# A helical minibinder and its interface with a Hahella DUF6916 protein

The starting design is a 74-residue minibinder that lays its first two helices across a surface made mostly of β-strands on its target, a DUF6916 domain-containing protein from Hahella. All structures and binding effects described here are computed, not measured.

Target sequence: MFTHDQFQSNQDKTFYATYDSSQPPLELTLVEVSDKKELGGGFESFSVIFKAGKDKGLMPQQTCAVKNDNCGAHDIFIVPVAEKDDCYLYESVFSYKVGN

Starting binder sequence: SSKELYEELKKAVRLLIIAIQILAKSKEDREEGLKILSEATSVVLSYERDGSVPEEELEKAIRKIKDYIKRLVQ

On binder helix 1, Arg14 forms a salt bridge with target Glu91, and Gln21 hydrogen-bonds to target Val93 and Ser95. Binder Ile17, Ile18 and Ile22 together cover target Leu39, Phe43, Val93 and Ser95. On helix 2, Leu34, Leu37, Thr41 and Leu45 follow a largely nonpolar track formed by target Leu58, Gln61, Phe77, Val79, Val81 and Ala82. Binder Glu48 and Arg49 pair with target Lys84 and Glu83, respectively.

Each variant is built on, and compared with, the parent sequence, meaning the best design up to that point. Edits are always made in the binder.

## The nonpolar track and its margin

The first variant has phenylalanine in place of Leu45, a helix 2 residue that rests against target Leu58, Val81 and Ala82. With this edit, the binder is predicted to hold the target more loosely, so leucine stays. The ring keeps those neighbours and also reaches target Pro80, Glu83 and Tyr88. The wider contact does not explain the loss, though a rigid ring may fit less comfortably than leucine.

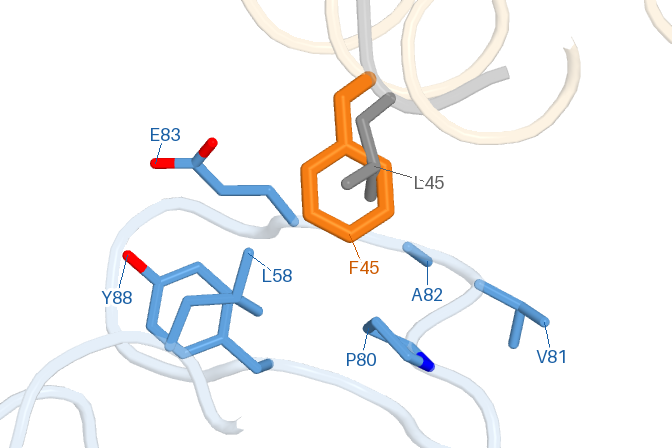
Phenylalanine (orange) in place of Leu45 (gray), with target Leu58, Pro80, Val81, Ala82, Glu83 and Tyr88 in blue. Here and below, any dashes link polar atoms that lie close in one sampled model; the text counts only contacts that most of the models share.

On helix 1, methionine is introduced in place of Ile17, which touches target Val93. The binder bearing this edit outperforms the parent sequence in predicted binding, and Met17 is carried forward. It contacts target Val79 and Glu91 as well as Val93, suggesting that a longer, flexible side chain better fills the space over these strands. Elsewhere, binder Gln21 gains a hydrogen bond to the backbone of target Ser95, and binder Glu48 trades its salt bridge for a hydrogen bond to the backbone of target Glu83.

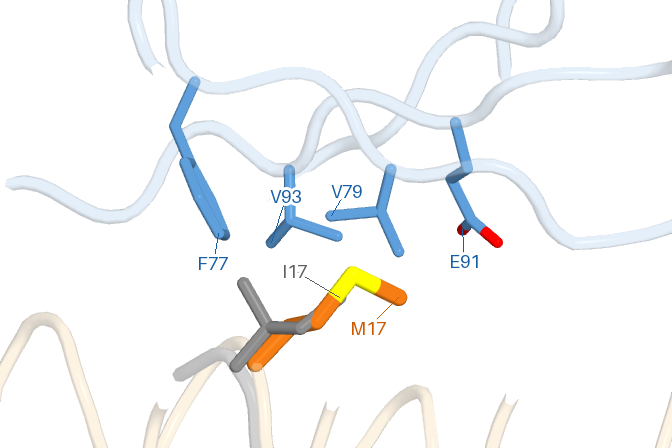
Methionine in place of Ile17, with target Phe77, Val79, Glu91 and Val93.

The next variant carries glutamate in place of Leu34, which lies against target Phe77 and shares a backbone hydrogen bond with target Gln61. Placed in the parent sequence, this helix 2 edit is predicted to favor binding, and it is retained. Glu34 makes the same contacts, so they offer no explanation. One possibility is that the position is partly exposed to water and suits a polar side chain.

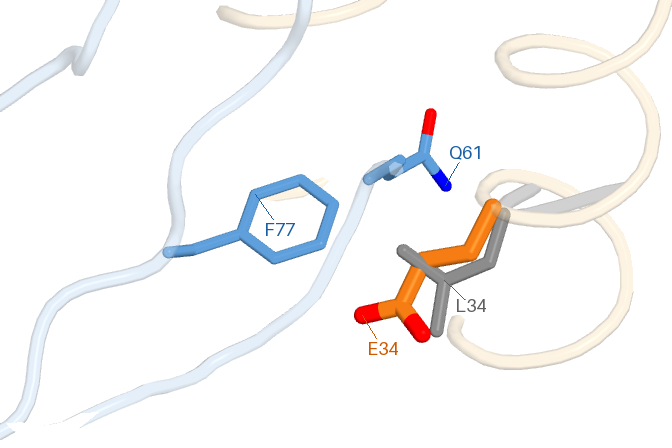
Glutamate in place of Leu34, with target Gln61 and Phe77.

## Around target Glu91 and Glu83

Two edits are made together: lysine in place of Arg14, which pairs with target Glu91, and aspartate in place of Glu48, which touches target Ala82 and bonds to the Glu83 backbone. This variant is modelled as a better binder than the parent sequence, and both edits are kept. Lys14 preserves the salt bridge, hydrogen-bonds to target Ser47 and lies along target Glu91 and Val93. Asp48 retains the backbone bond and nestles against target Glu83, while binder Leu45 now reaches target Pro80. Smaller side chains may seat more closely, but neither edit can be credited alone.

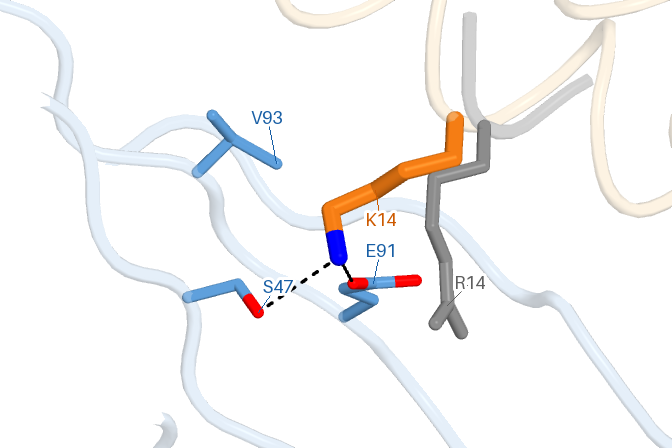
Lysine in place of Arg14, with target Ser47, Glu91 and Val93.

Tyrosine in place of Lys14 replaces the side chain that now engages target Ser47, Glu91 and Val93. Relative to the parent sequence, the edit gives an equivalent binder in the prediction, and lysine remains. The ring touches the same residues without the salt bridge or hydrogen bond, so aromatic packing may compensate for the missing polar interactions.

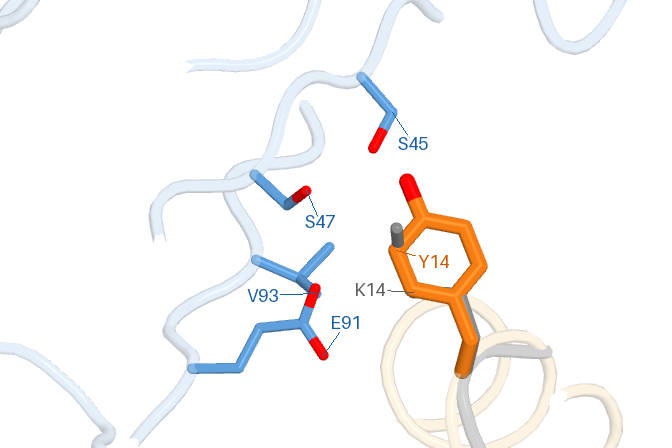
Tyrosine in place of Lys14, with target Ser45, Ser47, Glu91 and Val93.

Another variant combines valine in place of Gln21 with arginine in place of Asp48. The glutamine hydrogen-bonds to target Val93 and Ser95, and the aspartate to the backbone of target Glu83. For this pair, computed binding is far lower, and neither edit is kept. Val21 cannot form side-chain hydrogen bonds and only grazes target Ser95. Arg48 keeps the backbone bond and pairs with target Asp85, but binder Leu45 loses touch with target Pro80. Both the lost hydrogen bonds and the bulkier, oppositely charged residue at position 48 could contribute.

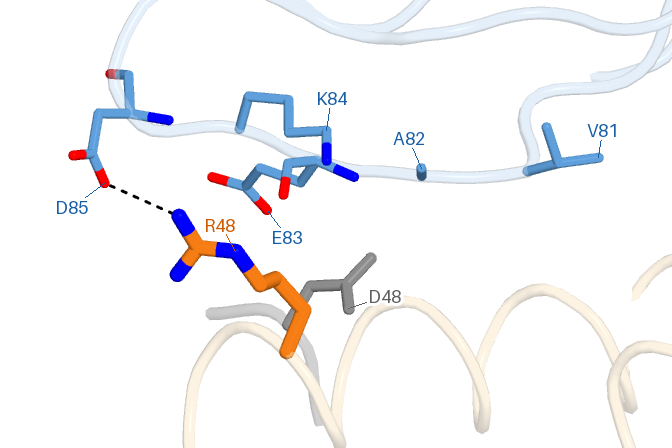
Arginine in place of Asp48, with target Val81, Ala82, Glu83, Lys84 and Asp85.

Near the end of helix 2, proline is put in place of Arg49, the salt-bridge partner of target Glu83. With this edit, the binder is expected to grip the target more loosely, so arginine stays. Pro49 makes no lasting target contact, and neighbouring Asp48 also lets go of target Glu83. Besides removing a charge, proline probably disturbs the helix end, since it lacks a backbone amide hydrogen.

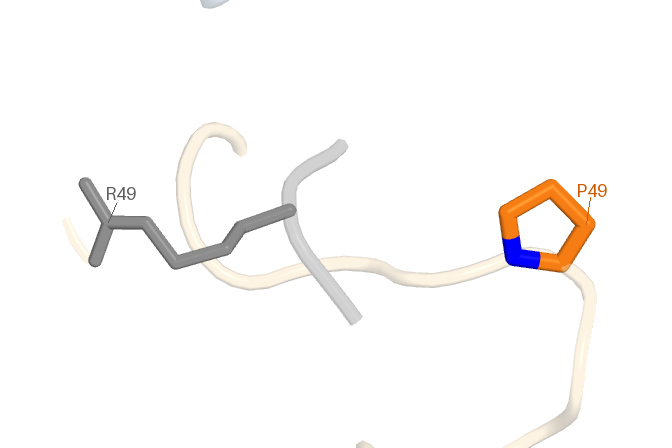
Proline in place of Arg49, with the old binder superimposed on the new pose and no target residue near enough to draw.

## Along helix 2 and out to helix 3

Proline in place of Leu45 is paired with tyrosine in place of Asp48. The leucine sits among target Leu58, Pro80, Val81 and Ala82, and the aspartate bonds to target Glu83. The binder bearing both edits falls far short of the parent sequence in predicted binding and is set aside. Pro45 merely brushes target Glu83, and Tyr48 rests on target Ala82 without the backbone bond. Binder Thr41 gains contact with target Val79, but distant Lys14 loses target Glu91 and Val93. This suggests a shift across the interface, perhaps from proline distorting the helix, although the two edits are not separated.

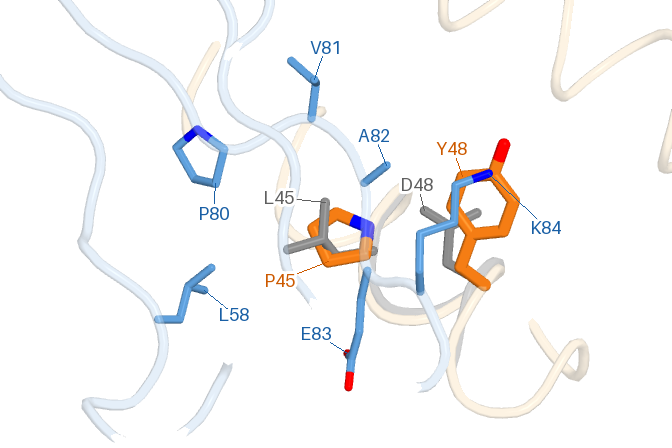
Proline in place of Leu45 and tyrosine in place of Asp48, with target Leu58 and Pro80 through Lys84.

The same nonpolar patch and backbone bond are involved in a variant with phenylalanine in place of Leu45 and glutamate in place of Asp48. In the parent sequence, this combination is computed to be unfavorable to binding, and it is not adopted. Phe45 again extends to target Glu83 and Tyr88, while Glu48 keeps the bond to target Glu83 but not the packing. The result agrees with that for phenylalanine alone, though glutamate may share responsibility.

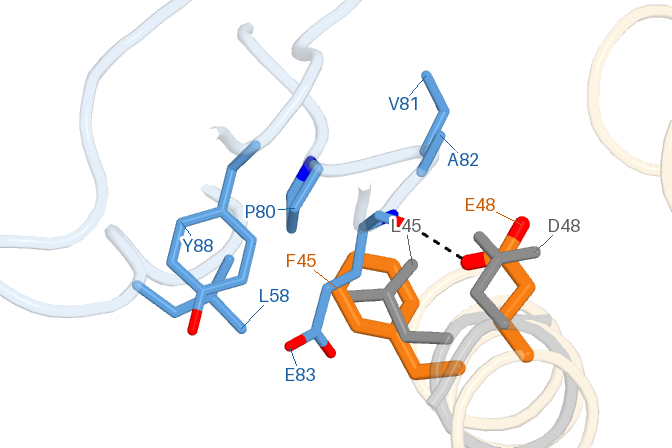
Phenylalanine in place of Leu45 and glutamate in place of Asp48, with target Leu58, Pro80 through Glu83, and Tyr88.

Threonine in place of Leu37 shortens a side chain in the middle of helix 2 that contacts target Gln61, Phe77 and Val79. The variant is predicted to be as good a binder as the parent sequence, which is left unchanged. Thr37 still meets target Gln61 and Val79, so contact with target Phe77 from this position appears dispensable.

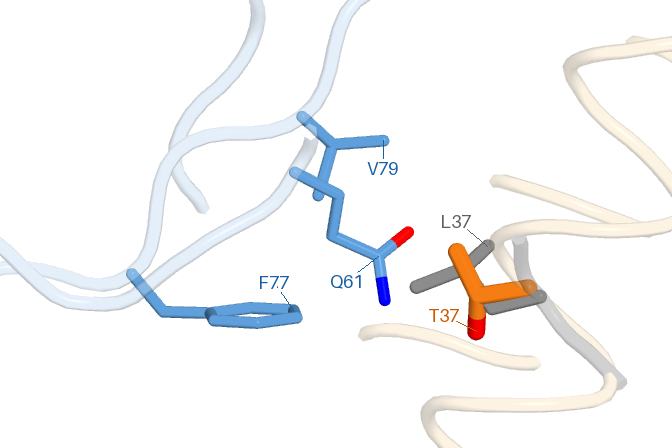
Threonine in place of Leu37, with target Gln61, Phe77 and Val79.

On helix 3, lysine in place of Glu59 reverses the charge of a residue with no persistent target contact. Relative to the parent sequence, the edit yields a binder of equivalent modelled strength, and it is not carried forward. Lys59 likewise stays clear of the target, which probably explains the indifference.

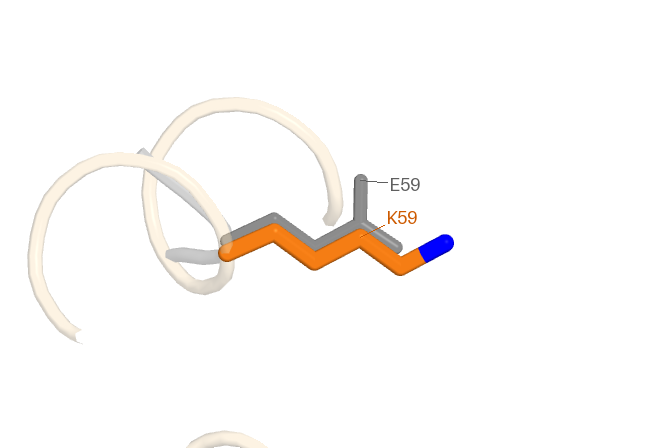
Lysine in place of Glu59, with no target residue near enough to draw.

Arginine in place of Glu34 reverses a charge beside target Gln61 and Phe77. For this edit, predicted binding holds steady, and glutamate stays. Arg34 preserves both the backbone hydrogen bond and the contact with the ring. Since either charge serves, the earlier gain over leucine more plausibly reflects polarity than a specific charge pair.

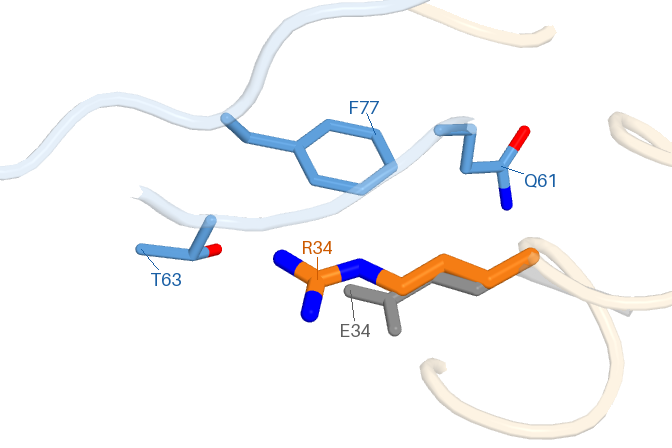
Arginine in place of Glu34, with target Gln61, Thr63 and Phe77.

## Hydrogen-bonding sites and their neighbours

Threonine in place of Gln21 alters the helix 1 residue that bonds to the backbones of target Val93 and Ser95 and to the Ser95 side chain. With this edit, the binder is expected to bind about as tightly as the parent sequence, which keeps its glutamine. Thr21 gives up the backbone bonds but still hydrogen-bonds to target Ser95, and binder Ile18 picks up contact with target Leu39. A short polar side chain may therefore suffice.

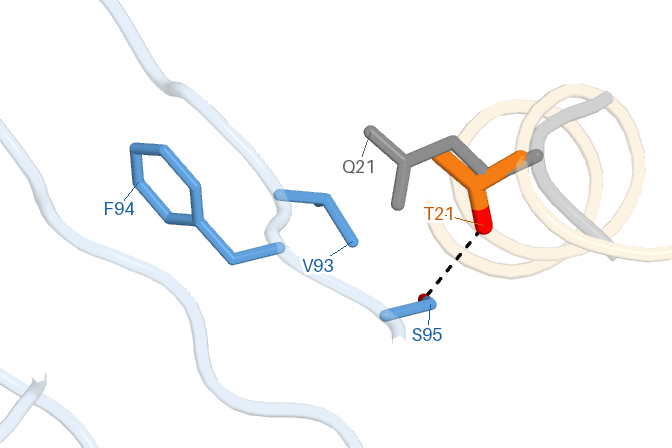
Threonine in place of Gln21, with target Val93, Phe94 and Ser95.

The following variant has lysine in place of Asp48, which leans on target Glu83 and bonds to its backbone. The binder bearing lysine underperforms the parent sequence in the prediction, so aspartate is retained. Lys48 makes only glancing contact with target Glu83. The lost hydrogen bond and packing are the likely cause, and a positive charge near a target glutamate evidently does not guarantee a salt bridge.

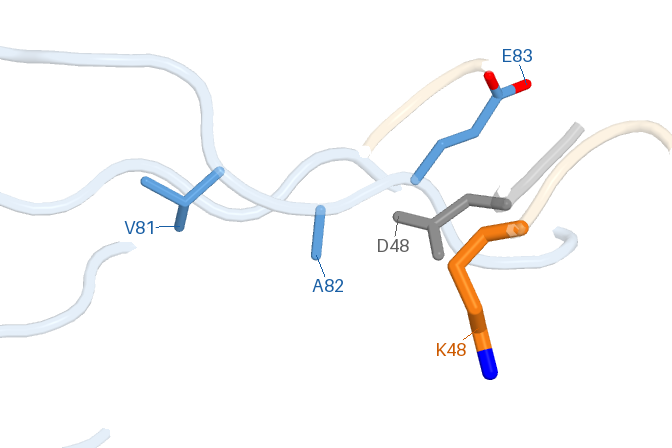
Lysine in place of Asp48, with target Val81, Ala82 and Glu83.

Serine in place of Gln21 again shortens the partner of target Val93 and Ser95. Placed in the parent sequence, the edit is inconsequential for computed binding and is not taken up. Like threonine, Ser21 keeps only a hydrogen bond to target Ser95, supporting the inference that this bond is enough here.

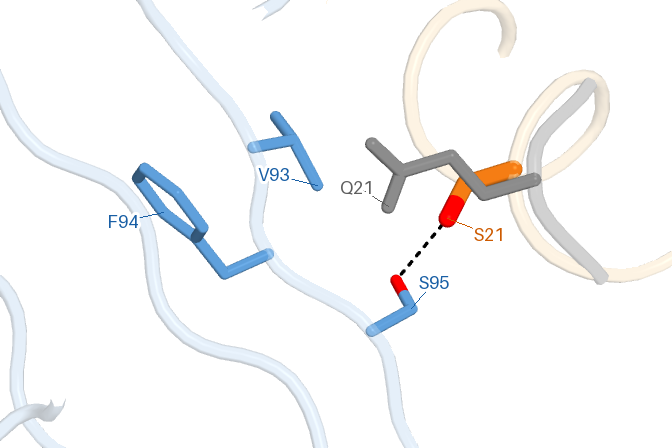
Serine in place of Gln21, with target Val93, Phe94 and Ser95.

Lysine in place of Met17 is combined with glutamine in place of Glu34. The methionine covers target Val79, Glu91 and Val93, and the glutamate meets target Gln61 and Phe77. This variant is modelled as a worse binder than the parent sequence, and both edits are dropped. Lys17 still touches both valines and forms a salt bridge with target Glu91, while Gln34 reproduces the glutamate's contacts. Burying a charge against the valines may cost more than the salt bridge returns, although neither edit is tested alone.

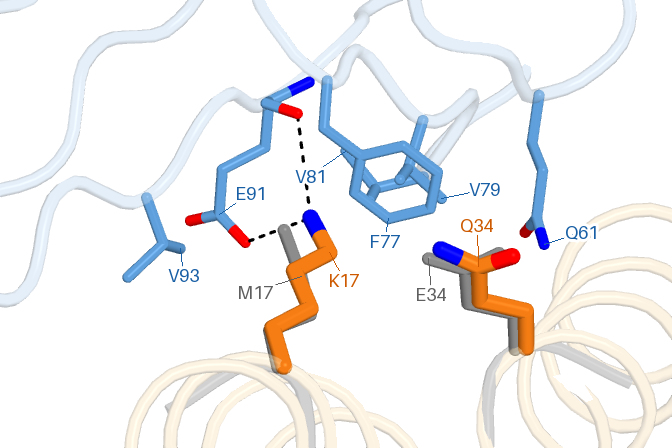
Lysine in place of Met17 and glutamine in place of Glu34, with target Gln61, Phe77, Val79, Val81, Glu91 and Val93.

Early in helix 2, leucine is introduced in place of Asp29, which has no regular partner on the target. Relative to the parent sequence, the edit makes an equivalent binder by prediction, and aspartate remains. Leu29 finds no partner either, so its nonpolar surface presumably goes unused.

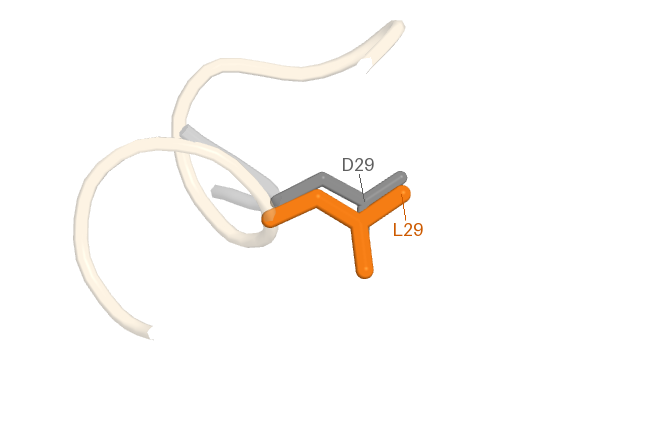
Leucine in place of Asp29, with no target residue near enough to draw.

Glutamate in place of Gln21 puts a charge on the residue facing target Val93 and Ser95, with little change in shape. For this edit, computed binding is about level, and the parent sequence stands. Glu21 loses target Val93 but touches target Phe94 and bonds to both the backbone and side chain of target Ser95. Engagement of that serine again seems sufficient.

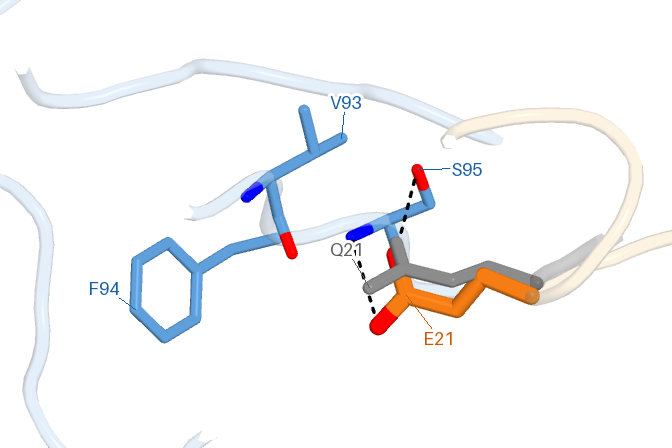
Glutamate in place of Gln21, with target Val93, Phe94 and Ser95.

Asparagine in place of Ser38 enlarges a helix 2 residue that shares a backbone hydrogen bond with target Gln61. With this edit, the binder is predicted to bind much like the parent sequence, so serine stays. Asn38 keeps the bond, probably because a backbone interaction depends little on the side chain.

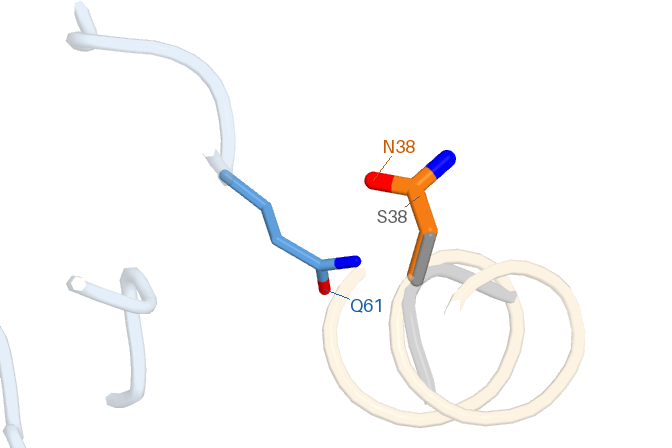
Asparagine in place of Ser38, with target Gln61.

## The interface as a whole

The best design overall has lysine in place of Arg14, methionine in place of Ile17, glutamate in place of Leu34 and aspartate in place of Glu48. It is predicted to bind far better than the starting design, and its interface is modelled with confidence.

Final binder sequence: SSKELYEELKKAVKLLMIAIQILAKSKEDREEGEKILSEATSVVLSYDRDGSVPEEELEKAIRKIKDYIKRLVQ

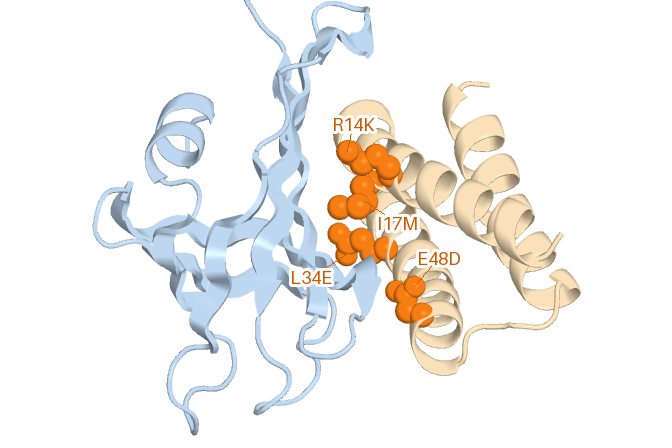
The whole final complex, with the target in pale blue, the binder in pale orange and side chains that differ from the start as orange spheres.

The predictions favor a binder that covers the target's nonpolar strand residues with aliphatic side chains and flanks them with polar contacts. On helix 1, they favor methionine at position 17, over target Val79 and Val93. Position 14 takes lysine or tyrosine beside target Glu91. Position 21 appears to need a hydrogen-bonding partner for target Ser95, with glutamine, threonine, serine and glutamate serving about equally.

On helix 2, they favor leucine over phenylalanine at position 45, and glutamate or arginine over leucine at position 34. Binder Asp48 and Arg49 engage the backbone and the charge of target Glu83, respectively. Binder positions 29, 37, 38 and 59 each tolerate the one edit tried, without predicted gain.

The predictions argue against phenylalanine at position 45, lysine at 48 and proline at 49. On the weaker evidence of paired edits, they also discourage lysine at 17, valine at 21, proline at 45 and bulky residues at 48. On this surface, an added contact or salt bridge does not by itself mean stronger predicted binding.